Working notes on a minibinder for a PrcB family protein

The target is a protease complex subunit PrcB family protein from Nitrosomonas, and the chain used here may be one domain of it. Everything below, structures and outcomes alike, is computed; nothing has been measured at the bench.

Target sequence: MKCFFQKILLVMLFTGFSYQNALASDIYSHIVLDLPGRLERTVPWVKIIKTRDEWMQLYDELTTVLSEPDPLPEIDFENFQLIAGGIGVKSTGGNSLLVQGIYEFDHDIVIYILDVTPGAHCSAIAVIDYPMTAFLIRKTEKPLSFHVQQAKIGCVE

The binder is a 68-residue minibinder, and the starting design is the first working design.

Starting design: SEERLRELARELQRKMGDKVTVMLEPLKKNEKGEPMYILTLIDEDGNIHMHVGNEEQIEELLARLLRQ

In the model, the binder's third strand lies along a target strand, and the two are joined backbone to backbone. Binder Gly46, Ile48, Met50 and Val52 pair in this way with target Gln150, Val148, Phe146 and Leu144. Side chains fill in around that seam. Binder Ile48 sits against target Pro44, Ile87 and Val148, while binder Met50 covers target Pro44, Trp45, Val46 and Phe146. From the second strand, binder Ile38 reaches target Val46 and binder Ile42 reaches target Pro44. Polar contacts surround this greasy centre: binder His51 hydrogen-bonds to target Ser145, binder Glu31 forms a salt bridge with target Lys139, and binder Asp45 forms another with target Lys7. Each mutant below is compared with the working design of the moment.

The first mutant carries E44N and D45N, neighbours in the loop between the second and third strands. Following E44N and D45N, this binder is predicted to bind the target much less tightly. Before the change, binder Glu44 has no steady partner, while binder Asp45 holds target Lys7 through opposite charges. Afterwards the model no longer settles on a dependable placement, so neither asparagine can be given a contact. Losing the negative charge that faces Lys7 may contribute, but the two mutations come together and cannot be separated. The starting design remains the working design.

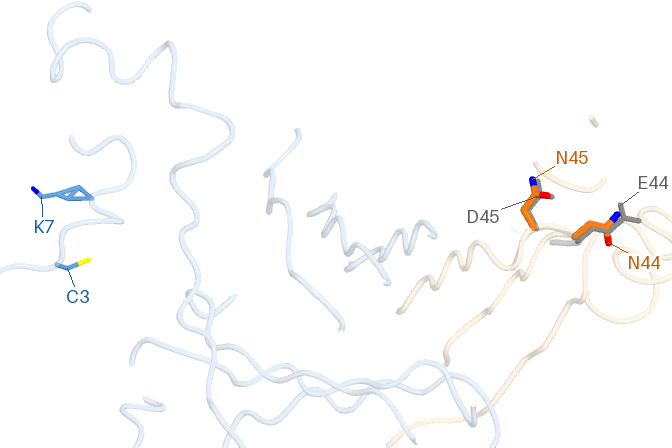
Close-up of E44N and D45N, with the old side chains in gray, the new ones in orange and target Cys3 and Lys7 in blue. Throughout, dashed lines are the polar contacts of just the one model drawn; the text counts only contacts that most of the models share.

Next is D43F, at the end of the binder's second strand. Summary line: D43F and predicted binding to the target. Direction: upward, by a plain margin. Neither the old aspartate nor the new phenylalanine has a steady contact with the target. Elsewhere contacts are even lost: binder Leu41 and His49 both leave target Phe14, and binder Asp45 lets go of target Lys7. The contacts therefore do not explain the gain. D43F is carried forward, and the working design now has Phe43.

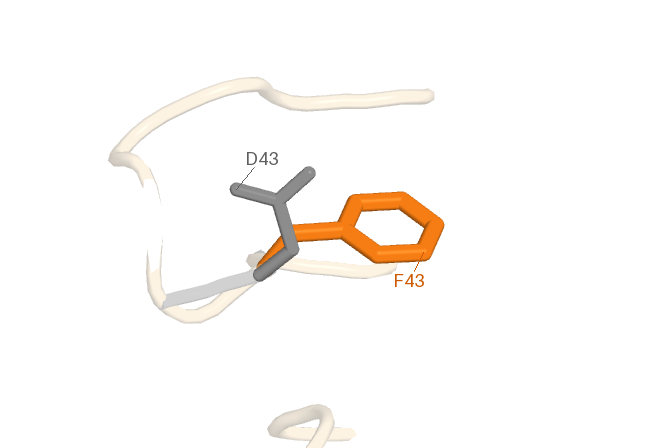
Close-up of D43F, where no target residue is close enough to be drawn.

The next mutant is H51S, on the third strand. The sequence containing H51S is predicted to bind the target more loosely, a plain loss. Binder His51 hydrogen-bonds to target Ser145. The shorter Ser51 only grazes target Leu144 and Ser145, and the salt bridge between binder Glu31 and target Lys139 disappears as well. A likely reason is that serine is too small to replace the histidine's contact. The working design keeps His51.

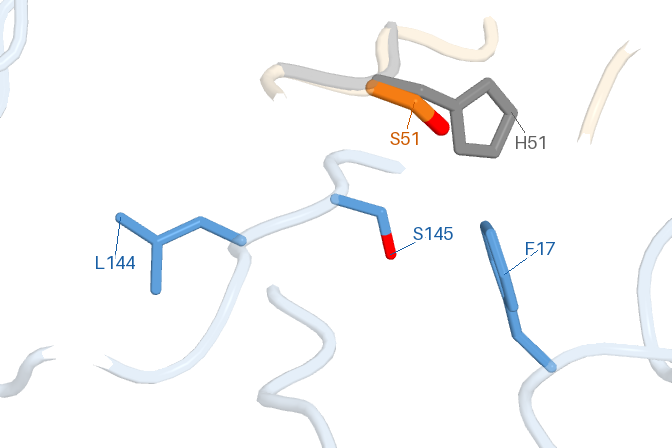
Close-up of H51S, with the old binder laid onto the new pose and target Phe17, Leu144 and Ser145 drawn.

Two mutations arrive together: E31K in a loop and N47Y on the third strand. Change: E31K with N47Y. Predicted effect on the binder's hold on the target: looser, by a large margin. Binder Glu31 pairs with target Lys139 but also sits near target Glu141, which has the same charge. Lys31 reverses this, pairing with Glu141 and crowding Lys139. At the other site, the side chain of binder Asn47 hydrogen-bonds to the backbone of target Gln150, whereas Tyr47 lies against target Lys7, Val148 and Gln149. Some contacts appear around Lys7 and Val11 of the target, but binder Gly46 loses its backbone bond to Gln150 and binder His51 loses Ser145. The lost strand contacts may outweigh the new ones, though the pair does not show which mutation is at fault. Neither is kept.

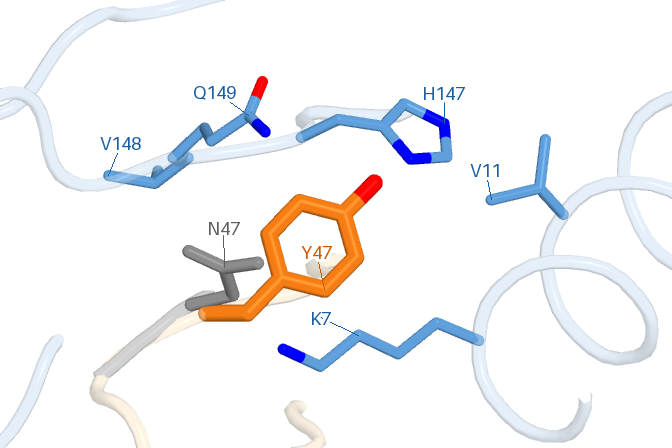
Close-up of N47Y, with the old binder laid onto the new pose and target Lys7, Val11, His147, Val148 and Gln149 drawn.

I42V trims one greasy side chain on the second strand to a slightly smaller one. So, the I42V variant versus the working design: they are predicted to bind about the same. Binder Ile42 rests on target Pro44, and Val42 only brushes it. Both side chains are nonpolar, which may be why so little changes. The mutation is not carried forward, and Ile42 stays.

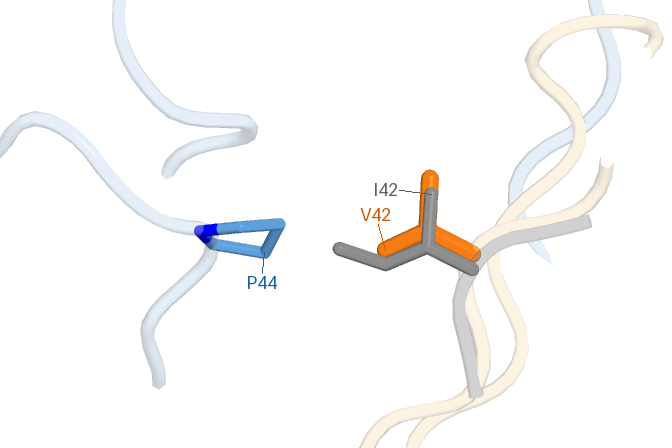
Close-up of I42V, with target Pro44 drawn.

I48S goes to the middle of the third strand. Following I48S, this binder is predicted to bind the target far less tightly. Binder Ile48 packs against target Pro44, Ile87 and Val148, and its backbone pairs with that of Val148. With Ser48 the model cannot place the binder reliably, so there are no new contacts to read. Serine is small and polar, and probably a poor substitute in so greasy a spot. Ile48 stays in the working design.

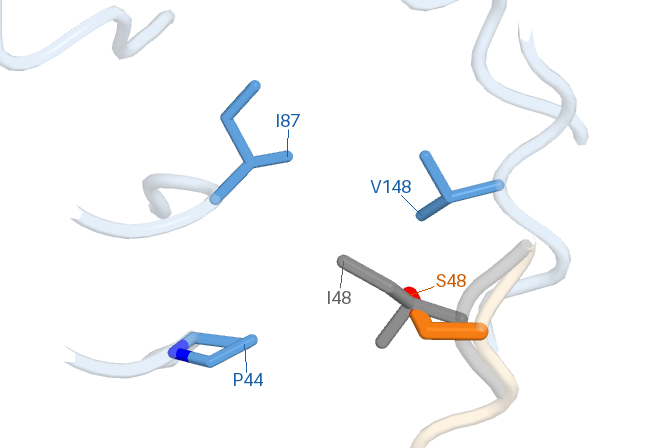
Close-up of I48S, with target Pro44, Ile87 and Val148 drawn.

L27M exchanges one nonpolar side chain for another in the loop after the first strand. Summary line: L27M and predicted binding to the target. Direction: upward, plainly. The interface gives little reason for it, since binder Leu27 has only a glancing contact with target Val46 and Met27 has the same. The cause stays open. L27M is carried forward, joining D43F in the working design.

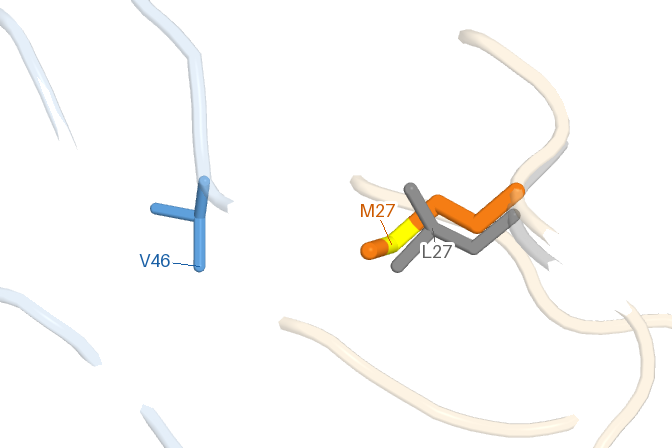
Close-up of L27M, with target Val46 drawn.

T40V on the second strand and Q57F on the second helix are made together. The sequence containing T40V and Q57F is predicted to bind the target much more tightly. Binder residue 40 rests on target Pro44 both as threonine and as valine. At position 57, glutamine touches target Pro143, while phenylalanine covers both Pro143 and Asp108. Binder Asn47 also gains target Gln149, and binder Val52 gains target Val46. More nonpolar surface facing the prolines is a plausible reason, but this mutant alone cannot divide the gain between the two mutations. Both are carried forward, so the working design now has Met27, Val40, Phe43 and Phe57.

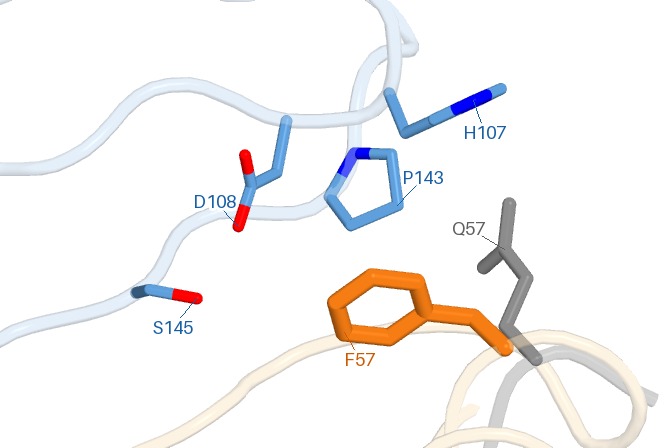
Close-up of Q57F, with target His107, Asp108, Pro143 and Ser145 drawn.

Another pair follows: M27Q in the loop and H51K on the third strand. Change: M27Q with H51K. Predicted effect on the binder's hold on the target: looser, by a plain margin. On paper the contacts grow. Gln27 hydrogen-bonds to the backbone of target Val46, where Met27 has only a light touch, and Lys51 bonds to target Ser145 and His147 where His51 bonds to Ser145 alone. The contact list therefore does not account for the loss, and the pair leaves the blame unassigned. Met27 and His51 stay.

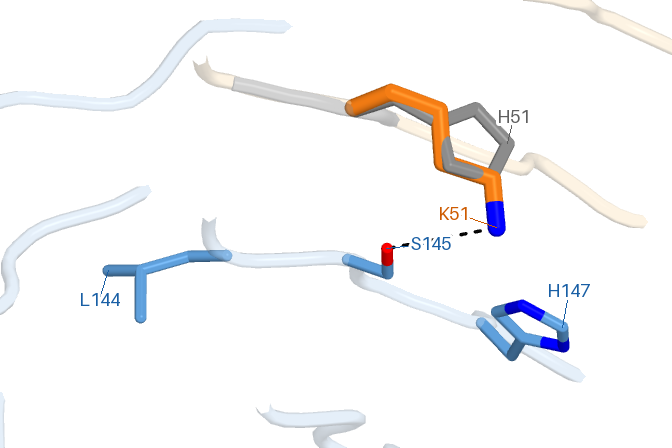
Close-up of H51K, with target Leu144, Ser145 and His147 drawn.

G46E puts a large, charged side chain at the start of the third strand. So, the G46E variant versus the working design: the variant is predicted to bind far weaker. Binder Gly46 offers only its backbone, bonded to target Gln150. Glu46 keeps that bond, lies against Gln150 and adds a salt bridge to target Lys90. Even so, the prediction falls sharply. Glycine is the smallest residue, and the strand may not accept the extra bulk here, though the contacts do not prove it. Gly46 stays.

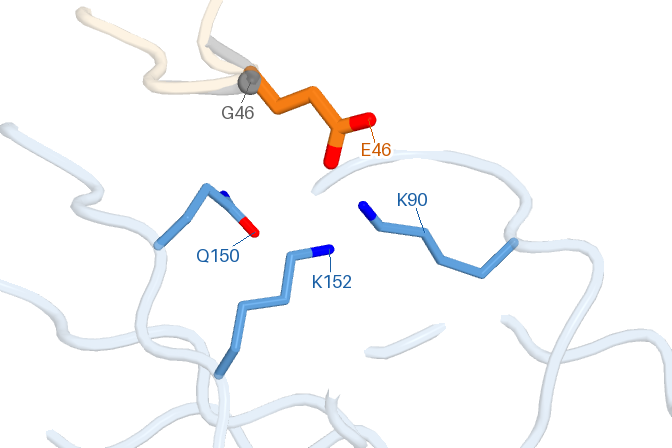
Close-up of G46E, with target Lys90, Gln150 and Lys152 drawn.

H51L tries a nonpolar side chain at position 51. Following H51L, this binder is predicted to bind the target far less tightly. The hydrogen bond from binder His51 to target Ser145 is gone, and Leu51 makes only slight contact with target Phe14, Leu144 and Ser145. The whole binder also shifts on the target, and binder Glu31 comes to rest against target Glu141. Leucine cannot make the polar contact with Ser145, which probably counts against it. The working design is unchanged.

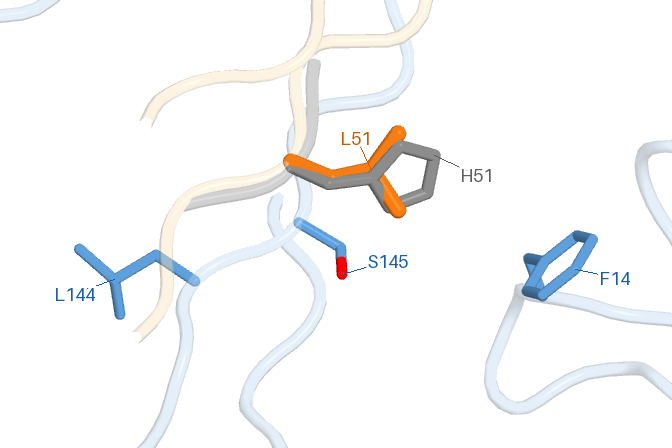
Close-up of H51L, with the old binder laid onto the new pose and target Phe14, Leu144 and Ser145 drawn.

M50S shortens the third strand's broadest greasy contact. Summary line: M50S and predicted binding to the target. Direction: downward, and by a lot. Binder Met50 covers target Pro44, Trp45, Val46 and Phe146, with its backbone paired to Phe146. Once it is serine, the model offers no trustworthy pose. The small, polar side chain probably cannot cover that nonpolar patch. Met50 stays.

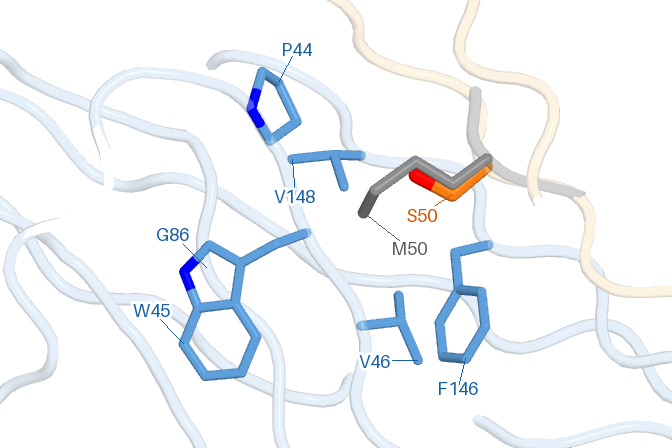
Close-up of M50S, with the variant laid onto the earlier design's pose and target Pro44, Trp45, Val46, Gly86, Phe146 and Val148 drawn.

I48S is now tried again, this time on the improved working design. The sequence containing I48S is predicted to bind the target much more loosely. Here the binder does hold a readable pose, which makes the comparison more informative. Ser48 keeps the backbone bond to target Val148, but the packing that Ile48 has on target Pro44, Ile87 and Val148 is gone. The backbone bond alone is apparently not enough, and the missing greasy bulk is the likely cause. Ile48 stays.

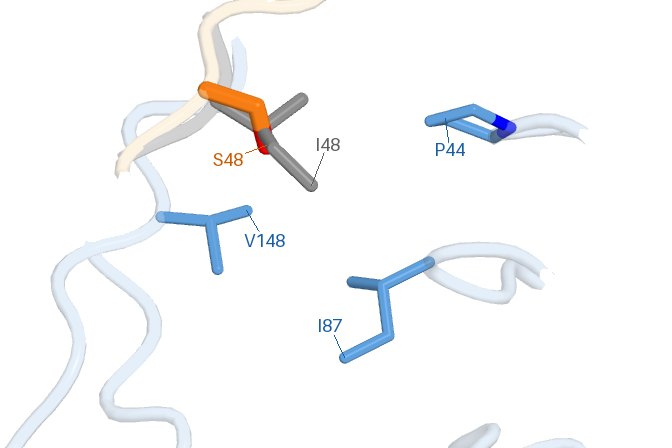
Close-up of I48S in the later working design, with target Pro44, Ile87 and Val148 drawn.

V40T takes position 40 back to its original threonine while leaving Phe57 in place. Change: V40T. Predicted effect on the binder's hold on the target: looser, by a large margin. Both side chains rest on target Pro44, so the direct contact looks alike, but binder Val52 loses target Val46. Threonine is close to valine in size but more polar, which may be what hurts. This single change shows that Val40 matters a great deal in the present design; what Phe57 adds by itself is still unknown. Val40 stays.

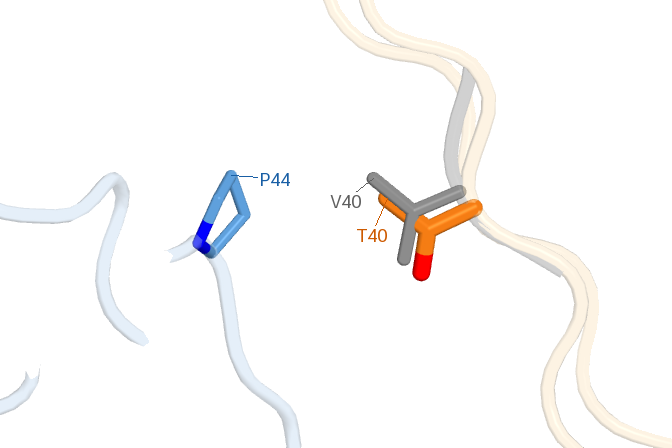
Close-up of V40T, with target Pro44 drawn.

M27Q returns, now paired with H49S on the third strand. So, the variant with M27Q and H49S versus the working design: they are predicted to bind about the same. Gln27 touches target Val46 as lightly as Met27 does. Binder His49 packs against target His147, while Ser49 only skims target Phe146 and His147, and binder Val52 loses target Val46. These lost contacts seem to cost little, although one mutation could be masking the other. Neither is carried forward.

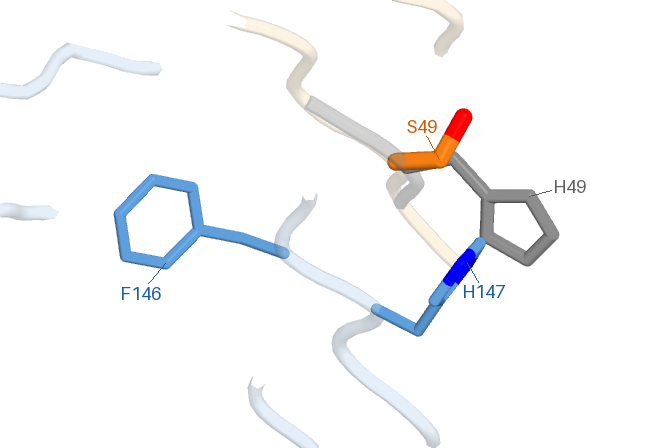
Close-up of H49S, with target Phe146 and His147 drawn.

I48A tests a small side chain that is still nonpolar. Following I48A, this binder is predicted to bind the target far less tightly. As with serine, the backbone bond to target Val148 survives while the packing on target Pro44, Ile87 and Val148 disappears. Binder Met50 also loses its contact with target Trp45. Since alanine is nonpolar, size appears to matter here as well as polarity. Ile48 stays.

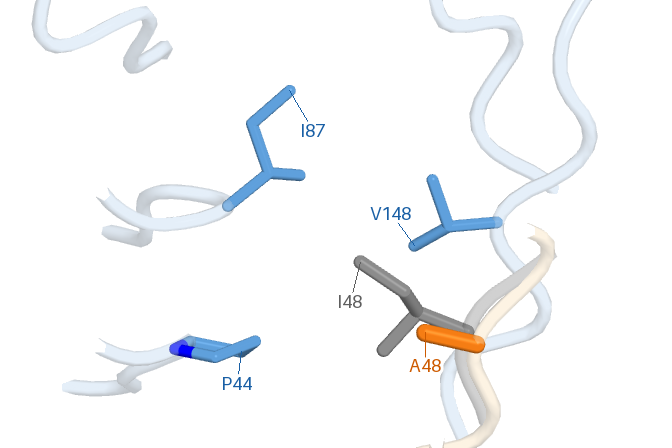
Close-up of I48A, with target Pro44, Ile87 and Val148 drawn.

K28M removes a positive charge from the loop after the first strand. Summary line: K28M and predicted binding to the target. Direction: downward, plainly. In the working design, binder Lys28 forms a salt bridge with target Glu54. Met28 still lies against Glu54 but has no charge to offer it, which is the likely reason for the loss. Binder Val52 also drops target Val46, and binder Glu31 moves against target Glu141. Lys28 stays.

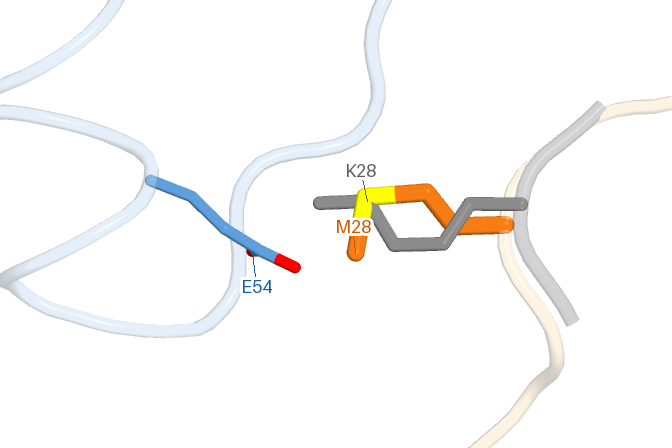
Close-up of K28M, with target Glu54 drawn.

N30D adds a negative charge in the same loop. The sequence containing N30D is predicted to bind the target with about the same tightness. Binder Asn30 only grazes target Glu141, and Asp30 has no steady contact at all. With so little contact to begin with, there is probably little to lose. The mutation is not carried forward.

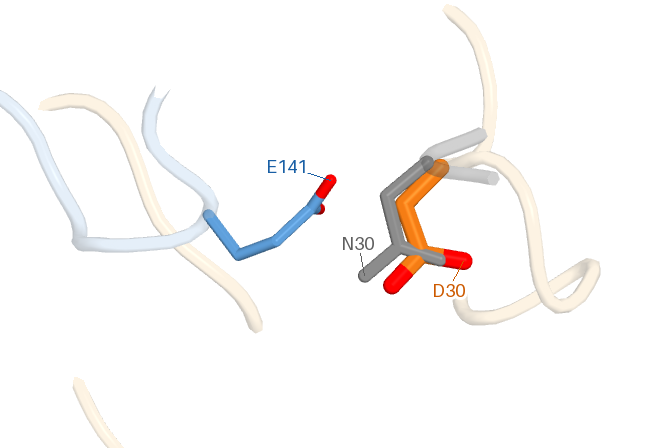
Close-up of N30D, with target Glu141 drawn.

E31I in the loop and M50R on the third strand come together. Change: E31I with M50R. Predicted effect on the binder's hold on the target: looser, by a large margin. Binder Glu31 sits uneasily near target Glu141, which shares its charge, and binder Met50 covers target Pro44, Trp45, Val46 and Phe146. With both replaced, no reliable placement remains. A charged arginine is a poor match for the nonpolar patch under position 50, which may be much of the problem, but the share due to E31I cannot be told. Both original residues stay.

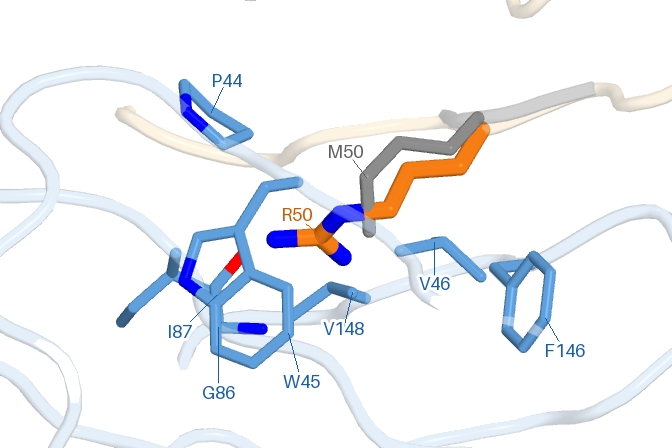
Close-up of M50R, with the variant laid onto the earlier design's pose and target Pro44, Trp45, Val46, Gly86, Ile87, Phe146 and Val148 drawn.

The best design overall is therefore the working design carrying L27M, T40V, D43F and Q57F. It is predicted to bind far more tightly than the starting design.

Final design: SEERLRELARELQRKMGDKVTVMLEPMKKNEKGEPMYILVLIFEDGNIHMHVGNEEFIEELLARLLRQ

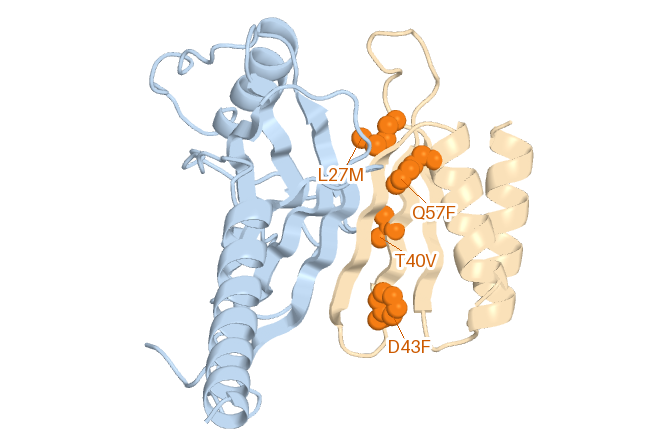
The whole final complex, with the target in pale blue, the binder in pale orange and the side chains that differ from the start as orange spheres.

What does this target want from a binder? The predictions favor a strand laid along target residues 144 to 150, with greasy side chains reaching the patch around Pro44, Val46, Ile87 and Phe146. Position 48 carries much of this: it needs the bulk of isoleucine, since both serine and alanine fail even where the backbone bond survives. Position 50 calls for a long nonpolar side chain such as methionine; serine does badly there, and so does arginine, though arginine was tried only alongside E31I. Valine is strongly preferred to threonine at position 40, while isoleucine and valine serve about equally at position 42.

Polar side chains belong at particular places. Histidine at position 51, facing target Ser145, is favored over serine and leucine, and probably over lysine, which was tested only together with M27Q. Lysine at position 28 suits target Glu54 better than methionine does. Position 46 should stay glycine rather than glutamate, even though glutamate finds a partner in Lys90.

Other lessons are looser. Phenylalanine at 43 and methionine at 27 are favored for reasons the contacts do not show, and Phe57 arrived with Val40, so its own worth is unsettled. Position 30 tolerates aspartate, and position 49 seems to tolerate serine. The losses at 31, 44, 45 and 47 came from paired mutations and give no firm rule for any one of them. Above all, the predictions advise against small or polar replacements at position 48, and against assuming that an added hydrogen bond or salt bridge will by itself improve the fit.